# Shaping an antibody interface against acylphosphatase

The target is an acylphosphatase from Bacillota, and the binder is an antibody Fv. All structures and binding outcomes here come from computational prediction, not laboratory measurement.

Target sequence: MRKRILFYGRVQGVGFRYSSYTEANLIGLTGWVRNLSDGTVEMEVQGTKEKIQQLIENISSQRFISIEYKEEEQIEEIEEEGFEIR

Starting design: VH: QVQLQESGAEVMKPGASVKISCKATGYTFTDYHMEWMKQRPGGGLEYIGEINPKDGDTYYNEKFKGKATFTADTSSNTAYMQLSSLTSEDSAVYYCARDSNVNFYWGQGTTLTVSS VL: DIELTQSPATLSVTPGDSVSLSCRASQSVNDELHWYQQKSHEPPRLLIKYASELLSGIPSRFSGSGSGTDFTLSINSVETEDFGMYFCGQSFPGAWTFGGGTKLEIK

Predicted starting complex, target first:
Amino acid sequence: MRKRILFYGRVQGVGFRYSSYTEANLIGLTGWVRNLSDGTVEMEVQGTKEKIQQLIENISSQRFISIEYKEEEQIEEIEEEGFEIR
Amino acid sequence: QVQLQESGAEVMKPGASVKISCKATGYTFTDYHMEWMKQRPGGGLEYIGEINPKDGDTYYNEKFKGKATFTADTSSNTAYMQLSSLTSEDSAVYYCARDSNVNFYWGQGTTLTVSS
Amino acid sequence: DIELTQSPATLSVTPGDSVSLSCRASQSVNDELHWYQQKSHEPPRLLIKYASELLSGIPSRFSGSGSGTDFTLSINSVETEDFGMYFCGQSFPGAWTFGGGTKLEIK
Repeated sequence: MRKRILFYGRVQGVGFRYSSYTEANLIGLTGWVRNLSDGTVEMEVQGTKEKIQQLIENISSQRFISIEYKEEEQIEEIEEEGFEIR
Repeated sequence: QVQLQESGAEVMKPGASVKISCKATGYTFTDYHMEWMKQRPGGGLEYIGEINPKDGDTYYNEKFKGKATFTADTSSNTAYMQLSSLTSEDSAVYYCARDSNVNFYWGQGTTLTVSS
Repeated sequence: DIELTQSPATLSVTPGDSVSLSCRASQSVNDELHWYQQKSHEPPRLLIKYASELLSGIPSRFSGSGSGTDFTLSINSVETEDFGMYFCGQSFPGAWTFGGGTKLEIK
């Protein structure tokens, strides 16, 4: 499955993109993560439901990251390699 | 619209303690961490740490553990930093700041002078 | 903590000169490196975020480059309003840290 997720809260300037990049590549998820100008983080992530949940739990456990709210949408899968920071 | 108003300059003797206040207006106080910074004359910024006013959770830079103590009063939208056992090394300008996507909203700074 | 080392400590230049300021991190911070300007008796202001993103309202003579450990702030054709202190700061996971600063002064 592939999801588009918007993360709200203390999510920029706290290493969110780096943590996402590291964990996603470690567990075999593909996609990307970027900061938006409104202070949110946008992610597209592709893999199994269980691995996507594992990624989000790992990010949420980081000391300085505080996800207060997120919007999720399932989207169409694509062919791609790796997980990148945009 | 976001404003951080710090308490006034302080002149203190070695060994004393001081409490600096930072009153926040123009935003929801409990929605953002409050950071504290130290800057000596002619020097760079040192991050002291931060407090989450929502739950009182704190983080202290290792250099300032035992030196600085943060509190927050949600009824007055005011954050506090106490500095203990003052020495001349504590003479600096102290800022409270609120991060917005690495663009800080700063207090005006509180000058602390510790002299014998 | 991630140490940021800025060089040179002082740059003495004439208006119209172009300059480059260096910031080196003790370990990779990816693009989580930001540049701030500080004038006397003022708090810092953000110029460039995430190594190369110019903040809205900052003159285009400012630019940033680099990633990982080595970063550069460039000022093309320095103006008299540009004199002051310049700091790099990093937001990599963990505590914020800042460089010691580069003073840009008139020759």

Numbering runs sequentially along each chain rather than following an antibody scheme.

At the start, heavy-chain E35 and E50 form salt bridges with target loop residue R10, and heavy-chain H33 lies against it. CDR-H2 also engages target loop residues R63 and F64. Light-chain D31 pairs with R17 on a target helix, while light-chain N30 and F92 rest on the neighboring Y18.

## 1. Light-chain position 93

What happens when CDR-L3 takes the replacement P to I at position 93?

Result: Binding is predicted to strengthen. Proline only grazes target V14, whereas isoleucine settles against target Y18, plausibly because its branched hydrocarbon suits an aromatic face. Light-chain N30 shifts from Y18 to target I85, which light-chain F92 also reaches, and light-chain E32 meets target R17. This becomes the current lead.

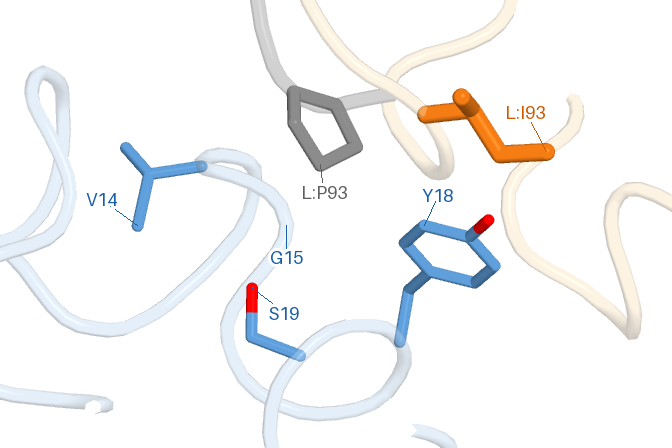
Light-chain P to I at position 93, with the old side chain gray, the new one orange, and target V14, G15, Y18 and S19 blue. Dashes in these pictures mark polar contacts in a single prediction; the text follows the consensus of the predictions, so the two can differ.

## 2. Heavy-chain positions 33 and 99

What follows from H to Y at position 33 in CDR-H1, together with D to F at position 99 in CDR-H3?

Result: The pair is expected to enhance affinity. Tyrosine lies against target R10, as histidine did. Aspartate hardly reached R10, but phenylalanine covers it along with target G13 and V14. Light-chain W96 gains a hydrogen bond to the G13 backbone, while heavy-chain N101 loses one to target Q12. Better coverage of this loop may explain the gain, though neither replacement can be credited alone. Both join the current lead.

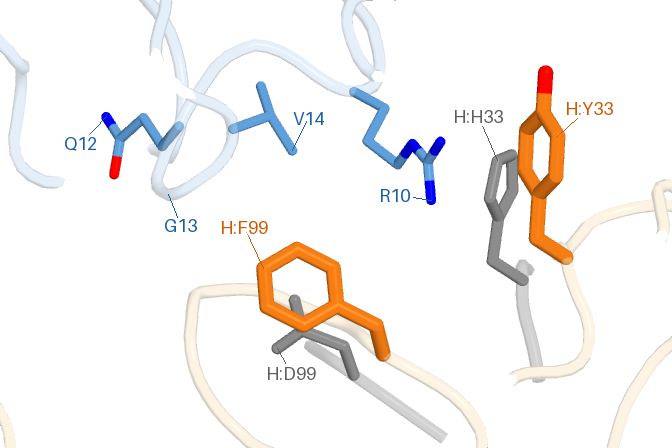
Heavy-chain H to Y at position 33 and D to F at position 99, with target R10, Q12, G13 and V14.

## 3. Heavy-chain position 99 and light-chain position 30

How does the design fare with heavy-chain F to H at position 99 and, in CDR-L1, light-chain N to L at position 30?

Result: It is far less likely to bind, by the model. Histidine gives up phenylalanine's packing on target R10, G13 and V14, merely brushing R10. Leucine sits against target I85, which asparagine only skimmed. The smaller, more polar ring at 99 is the likelier culprit, but the effects are not separated. Neither replacement is kept.

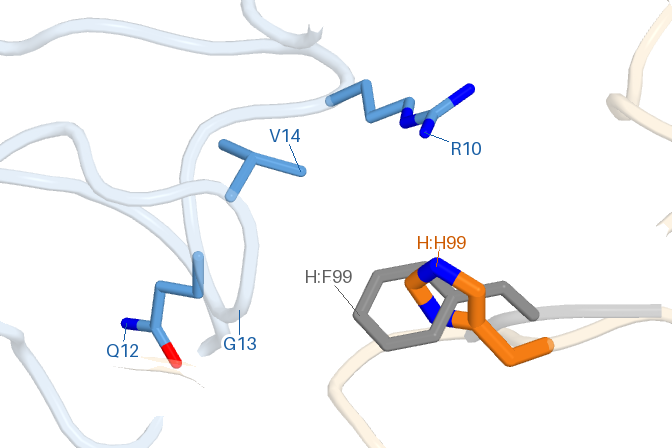
Heavy-chain F to H at position 99, with target R10, Q12, G13 and V14.

## 4. Light-chain position 50

What does Y to L at position 50 do in CDR-L2?

Result: A large predicted loss follows, so tyrosine stays. It lightly touches target Q12, G13, R17 and N35, while leucine retains only faint contact with R17 and N35. Tyrosine's reach and hydroxyl may matter, but such weak contacts do not account for the size of the drop.

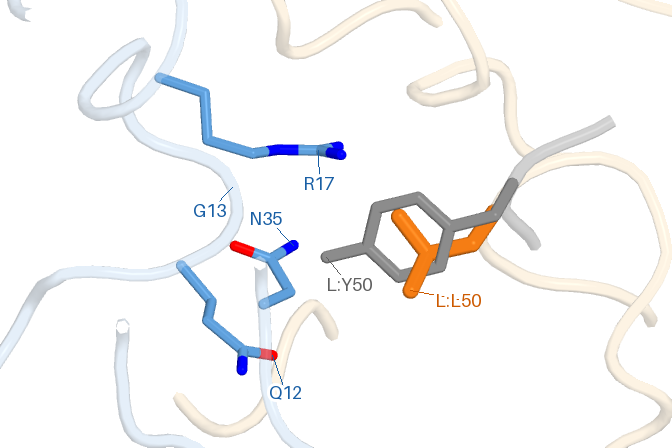
Light-chain Y to L at position 50, with target Q12, G13, R17 and N35.

## 5. Light-chain position 91

What comes of S to R at position 91 in CDR-L3?

Result: Binding is predicted to weaken sharply. Serine nestles against target G13, and its backbone hydrogen-bonds to that of target G15. Arginine instead lies on target V14 and F64, bringing its positive charge near target R10. Light-chain W96 also loses its bond to G13. Crowding, perhaps compounded by repulsion, is a reasonable reading. The current lead stands.

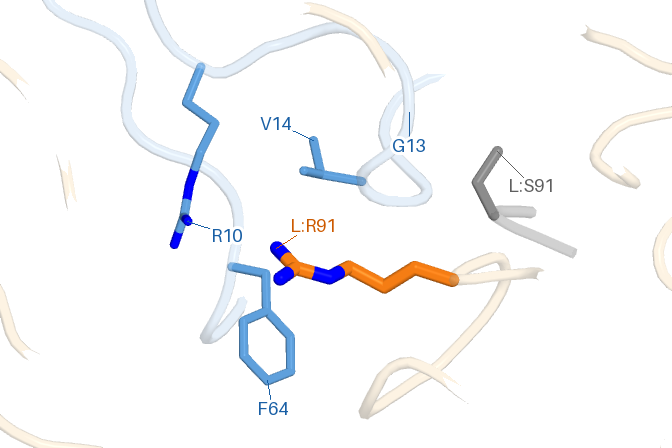
Light-chain S to R at position 91, with target R10, G13, V14 and F64.

## 6. Light-chain position 91

And what of an uncharged replacement, S to M at position 91?

Result: This too is expected to reduce affinity greatly. Methionine only skims target G13, V14 and G15, and the hydrogen bonds from light-chain 91 and W96 disappear. Since methionine is neutral, bulk looks like the shared problem. Serine remains.

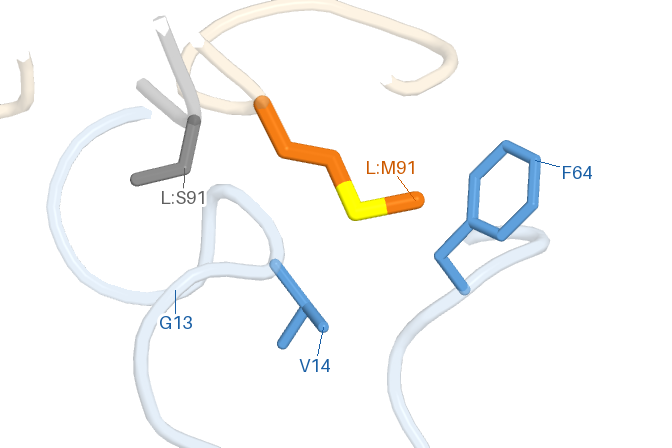
Light-chain S to M at position 91, with target G13, V14 and F64.

## 7. Light-chain position 92

Next door in CDR-L3, how does F to M at position 92 compare?

Result: The variant is less likely to bind, by the model. Phenylalanine spans target R17, Y18 and I85; methionine holds only Y18. A flexible chain apparently covers this patch less well than a broad ring, and added salt bridges from heavy-chain E50 and D57 to target R63 do not compensate. Phenylalanine is retained.

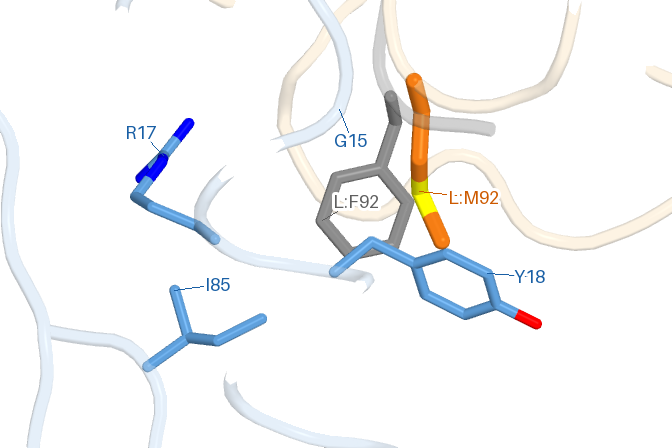
Light-chain F to M at position 92, with target G15, R17, Y18 and I85.

## 8. Light-chain position 93

What is the effect of I to T at position 93?

Result: It brings a predicted loss. Both residues rest on target Y18, but with threonine the backbone bond between light-chain S91 and target G15 is lost. The smaller, more polar side chain may seat CDR-L3 less securely. Isoleucine carries forward.

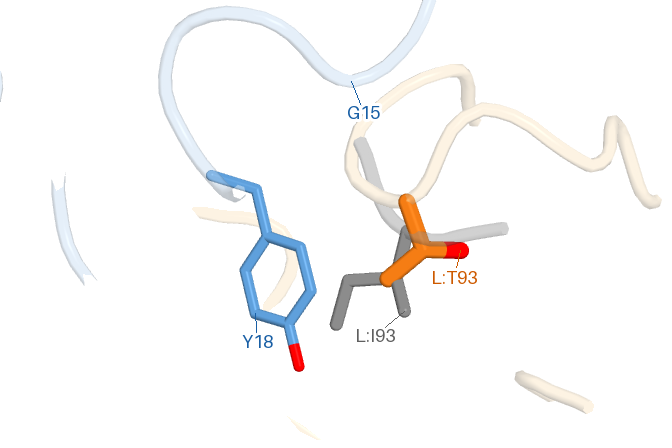
Light-chain I to T at position 93, with target G15 and Y18.

## 9. Heavy-chain positions 99 and 101

Within CDR-H3, what results from F to I at position 99 plus N to H at position 101?

Result: Expected affinity falls steeply, and both replacements are dropped. Histidine packs against target G39, which asparagine only grazed. Isoleucine, however, finds no stable contact where phenylalanine covered target R10, G13 and V14, and light-chain W96 loses its bond to G13. Hydrophobicity alone may be insufficient at 99, although the paired change leaves this uncertain.

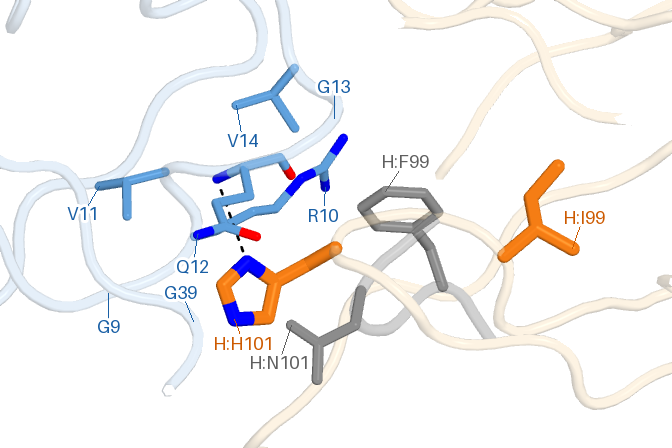
Heavy-chain F to I at position 99 and N to H at position 101, with target G9 through V14 and G39.

## 10. Heavy-chain position 50

How does CDR-H2 respond to E to Q at position 50?

Result: The replacement is predicted to weaken binding. Glutamine keeps glutamate's contact with target F64 but, being neutral, forfeits the salt bridge to target R10. The likely cost is losing that pairing with nothing in return. The current lead is unchanged.

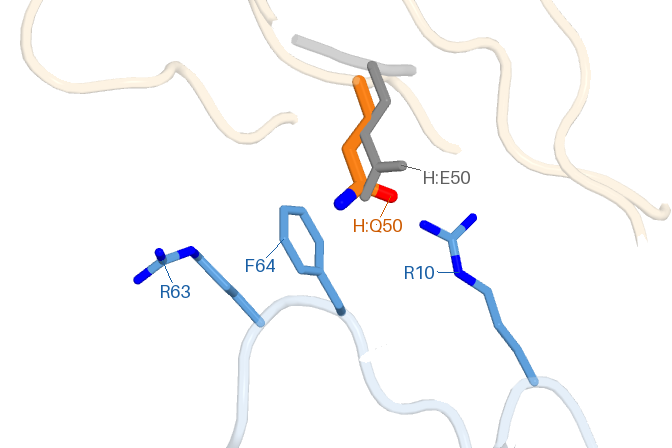
Heavy-chain E to Q at position 50, with target R10, R63 and F64.

## 11. Light-chain position 91

Where does S to N at position 91 leave the design?

Result: It is much less likely to bind, by the model. Asparagine loses serine's snug fit on target G13 and the backbone bond to G15, touching that loop only lightly. Light-chain E32, F92 and W96 also lose contacts. Even a modestly larger polar residue seems to unsettle the fit, so serine stays.

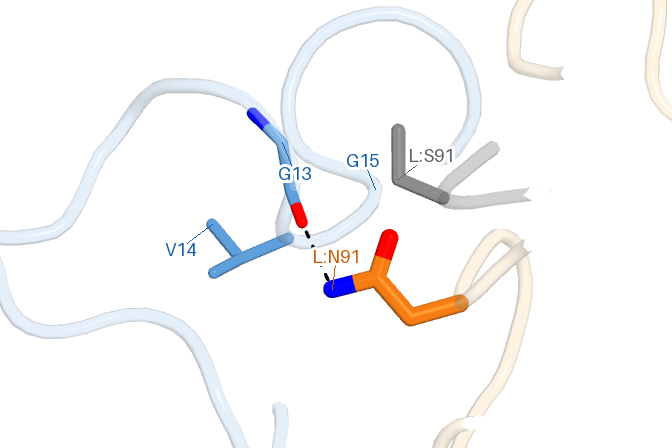
Light-chain S to N at position 91, with target G13, V14 and G15.

## 12. Heavy-chain position 33

What happens with Y to G at position 33?

Result: The predicted loss is large. Tyrosine lies against target R10, while glycine, lacking a side chain, makes no lasting contact. Aromatic rings pair well with arginine, and losing that support probably matters, though glycine may also loosen CDR-H1. Tyrosine is kept.

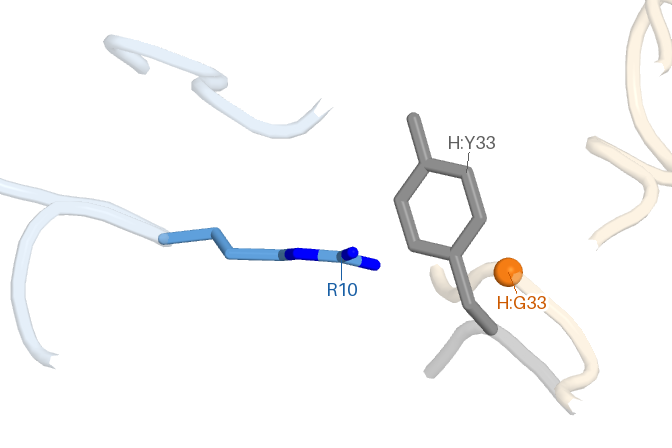
Heavy-chain Y to G at position 33, with target R10.

## 13. Heavy-chain position 50

What does E to Y at position 50 bring?

Result: A predicted gain makes this the current lead. Glutamate's salt bridge to target R10 goes, but tyrosine packs against target R63 as well as F64 and hydrogen-bonds to the R63 backbone. Heavy-chain T58 regains its backbone bond to R63. Unlike glutamine, tyrosine appears to more than repay the lost charge pair.

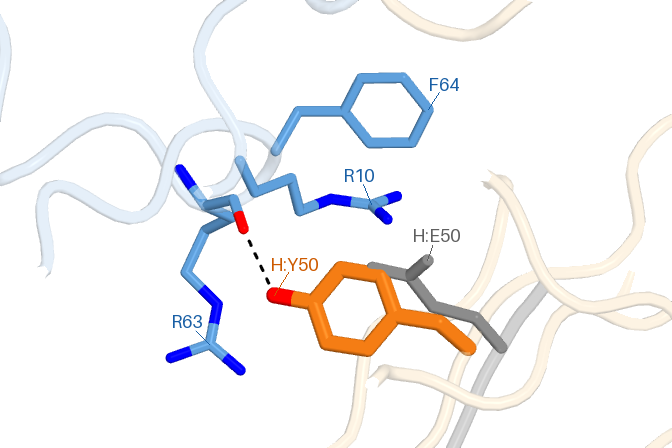
Heavy-chain E to Y at position 50, with target R10, R63 and F64.

## 14. Light-chain position 91

How does S to I at position 91 turn out?

Result: It is expected to reduce affinity severely, and serine is retained. Serine fits against target G13 and bonds through its backbone to G15, but the isoleucine variant yields no reliable bound arrangement to compare. Crowding would agree with the other replacements here, though contacts cannot confirm it.

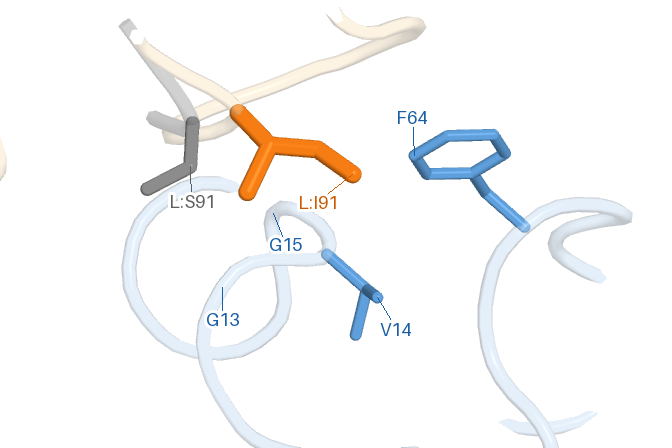
Light-chain S to I at position 91, overlaid on the earlier design's pose, with target G13, V14, G15 and F64.

## 15. Light-chain position 92

What follows from F to T at position 92?

Result: Binding is predicted to weaken greatly. In the current lead, phenylalanine bridges target Y18 and I85; threonine reaches only Y18. As with methionine, reduced coverage is the probable cause, here with a smaller, more polar residue. Phenylalanine stays.

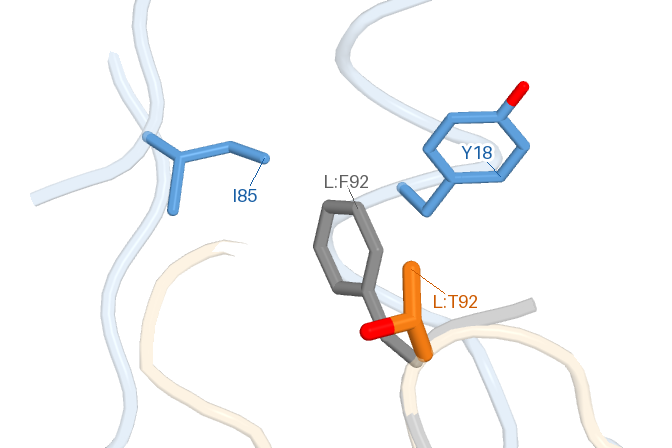
Light-chain F to T at position 92, with target Y18 and I85.

## The final design

The best design comes from trial 13, combining light-chain I93 with heavy-chain Y33, Y50 and F99. By the model, it is far more likely to bind than the starting design, and its interface is predicted with confidence.

Final sequence: VH: QVQLQESGAEVMKPGASVKISCKATGYTFTDYYMEWMKQRPGGGLEYIGYINPKDGDTYYNEKFKGKATFTADTSSNTAYMQLSSLTSEDSAVYYCARFSNVNFYWGQGTTLTVSS VL: DIELTQSPATLSVTPGDSVSLSCRASQSVNDELHWYQQKSHEPPRLLIKYASELLSGIPSRFSGSGSGTDFTLSINSVETEDFGMYFCGQSFIGAWTFGGGTKLEIK

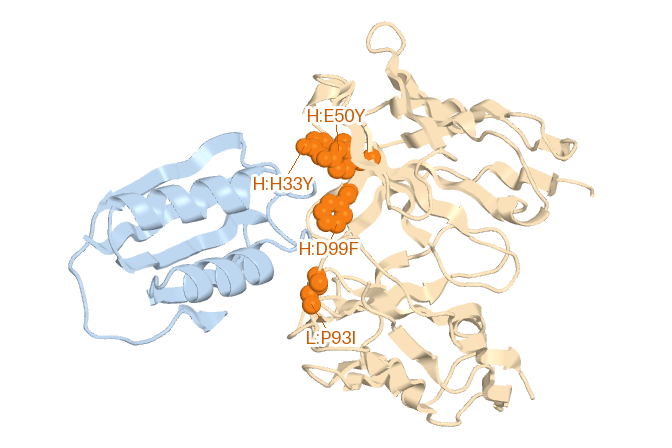
The whole final complex, with the target pale blue, the binder pale orange, and side chains that differ from the start as orange spheres.

## What this target wants

Along the target loop from R10 to G15, the predictions favor aromatic cover around a close backbone fit. Heavy-chain Y33 supports R10 while heavy-chain E35 supplies an opposite charge, and heavy-chain F99 covers G13 and V14, though position 99 is never varied alone. Light-chain S91 and W96 hydrogen-bond to the loop's backbone, and small serine is preferred over every alternative tried at 91.

At target R63 and F64, the predictions favor tyrosine at heavy-chain 50, alongside heavy-chain Y47, Y59 and the acidic D57. On the helix, they favor light-chain F92 spanning Y18 and nearby I85, with hydrophobic light-chain I93 against Y18. Acidic light-chain D31 and E32 pair with R17, and light-chain Y50 hydrogen-bonds to target N35.

The predictions argue against enlarging light-chain 91, stripping the rings from heavy-chain 33 or light-chain 50 and 92, putting threonine at light-chain 93, or surrendering a salt bridge without gaining contacts in exchange.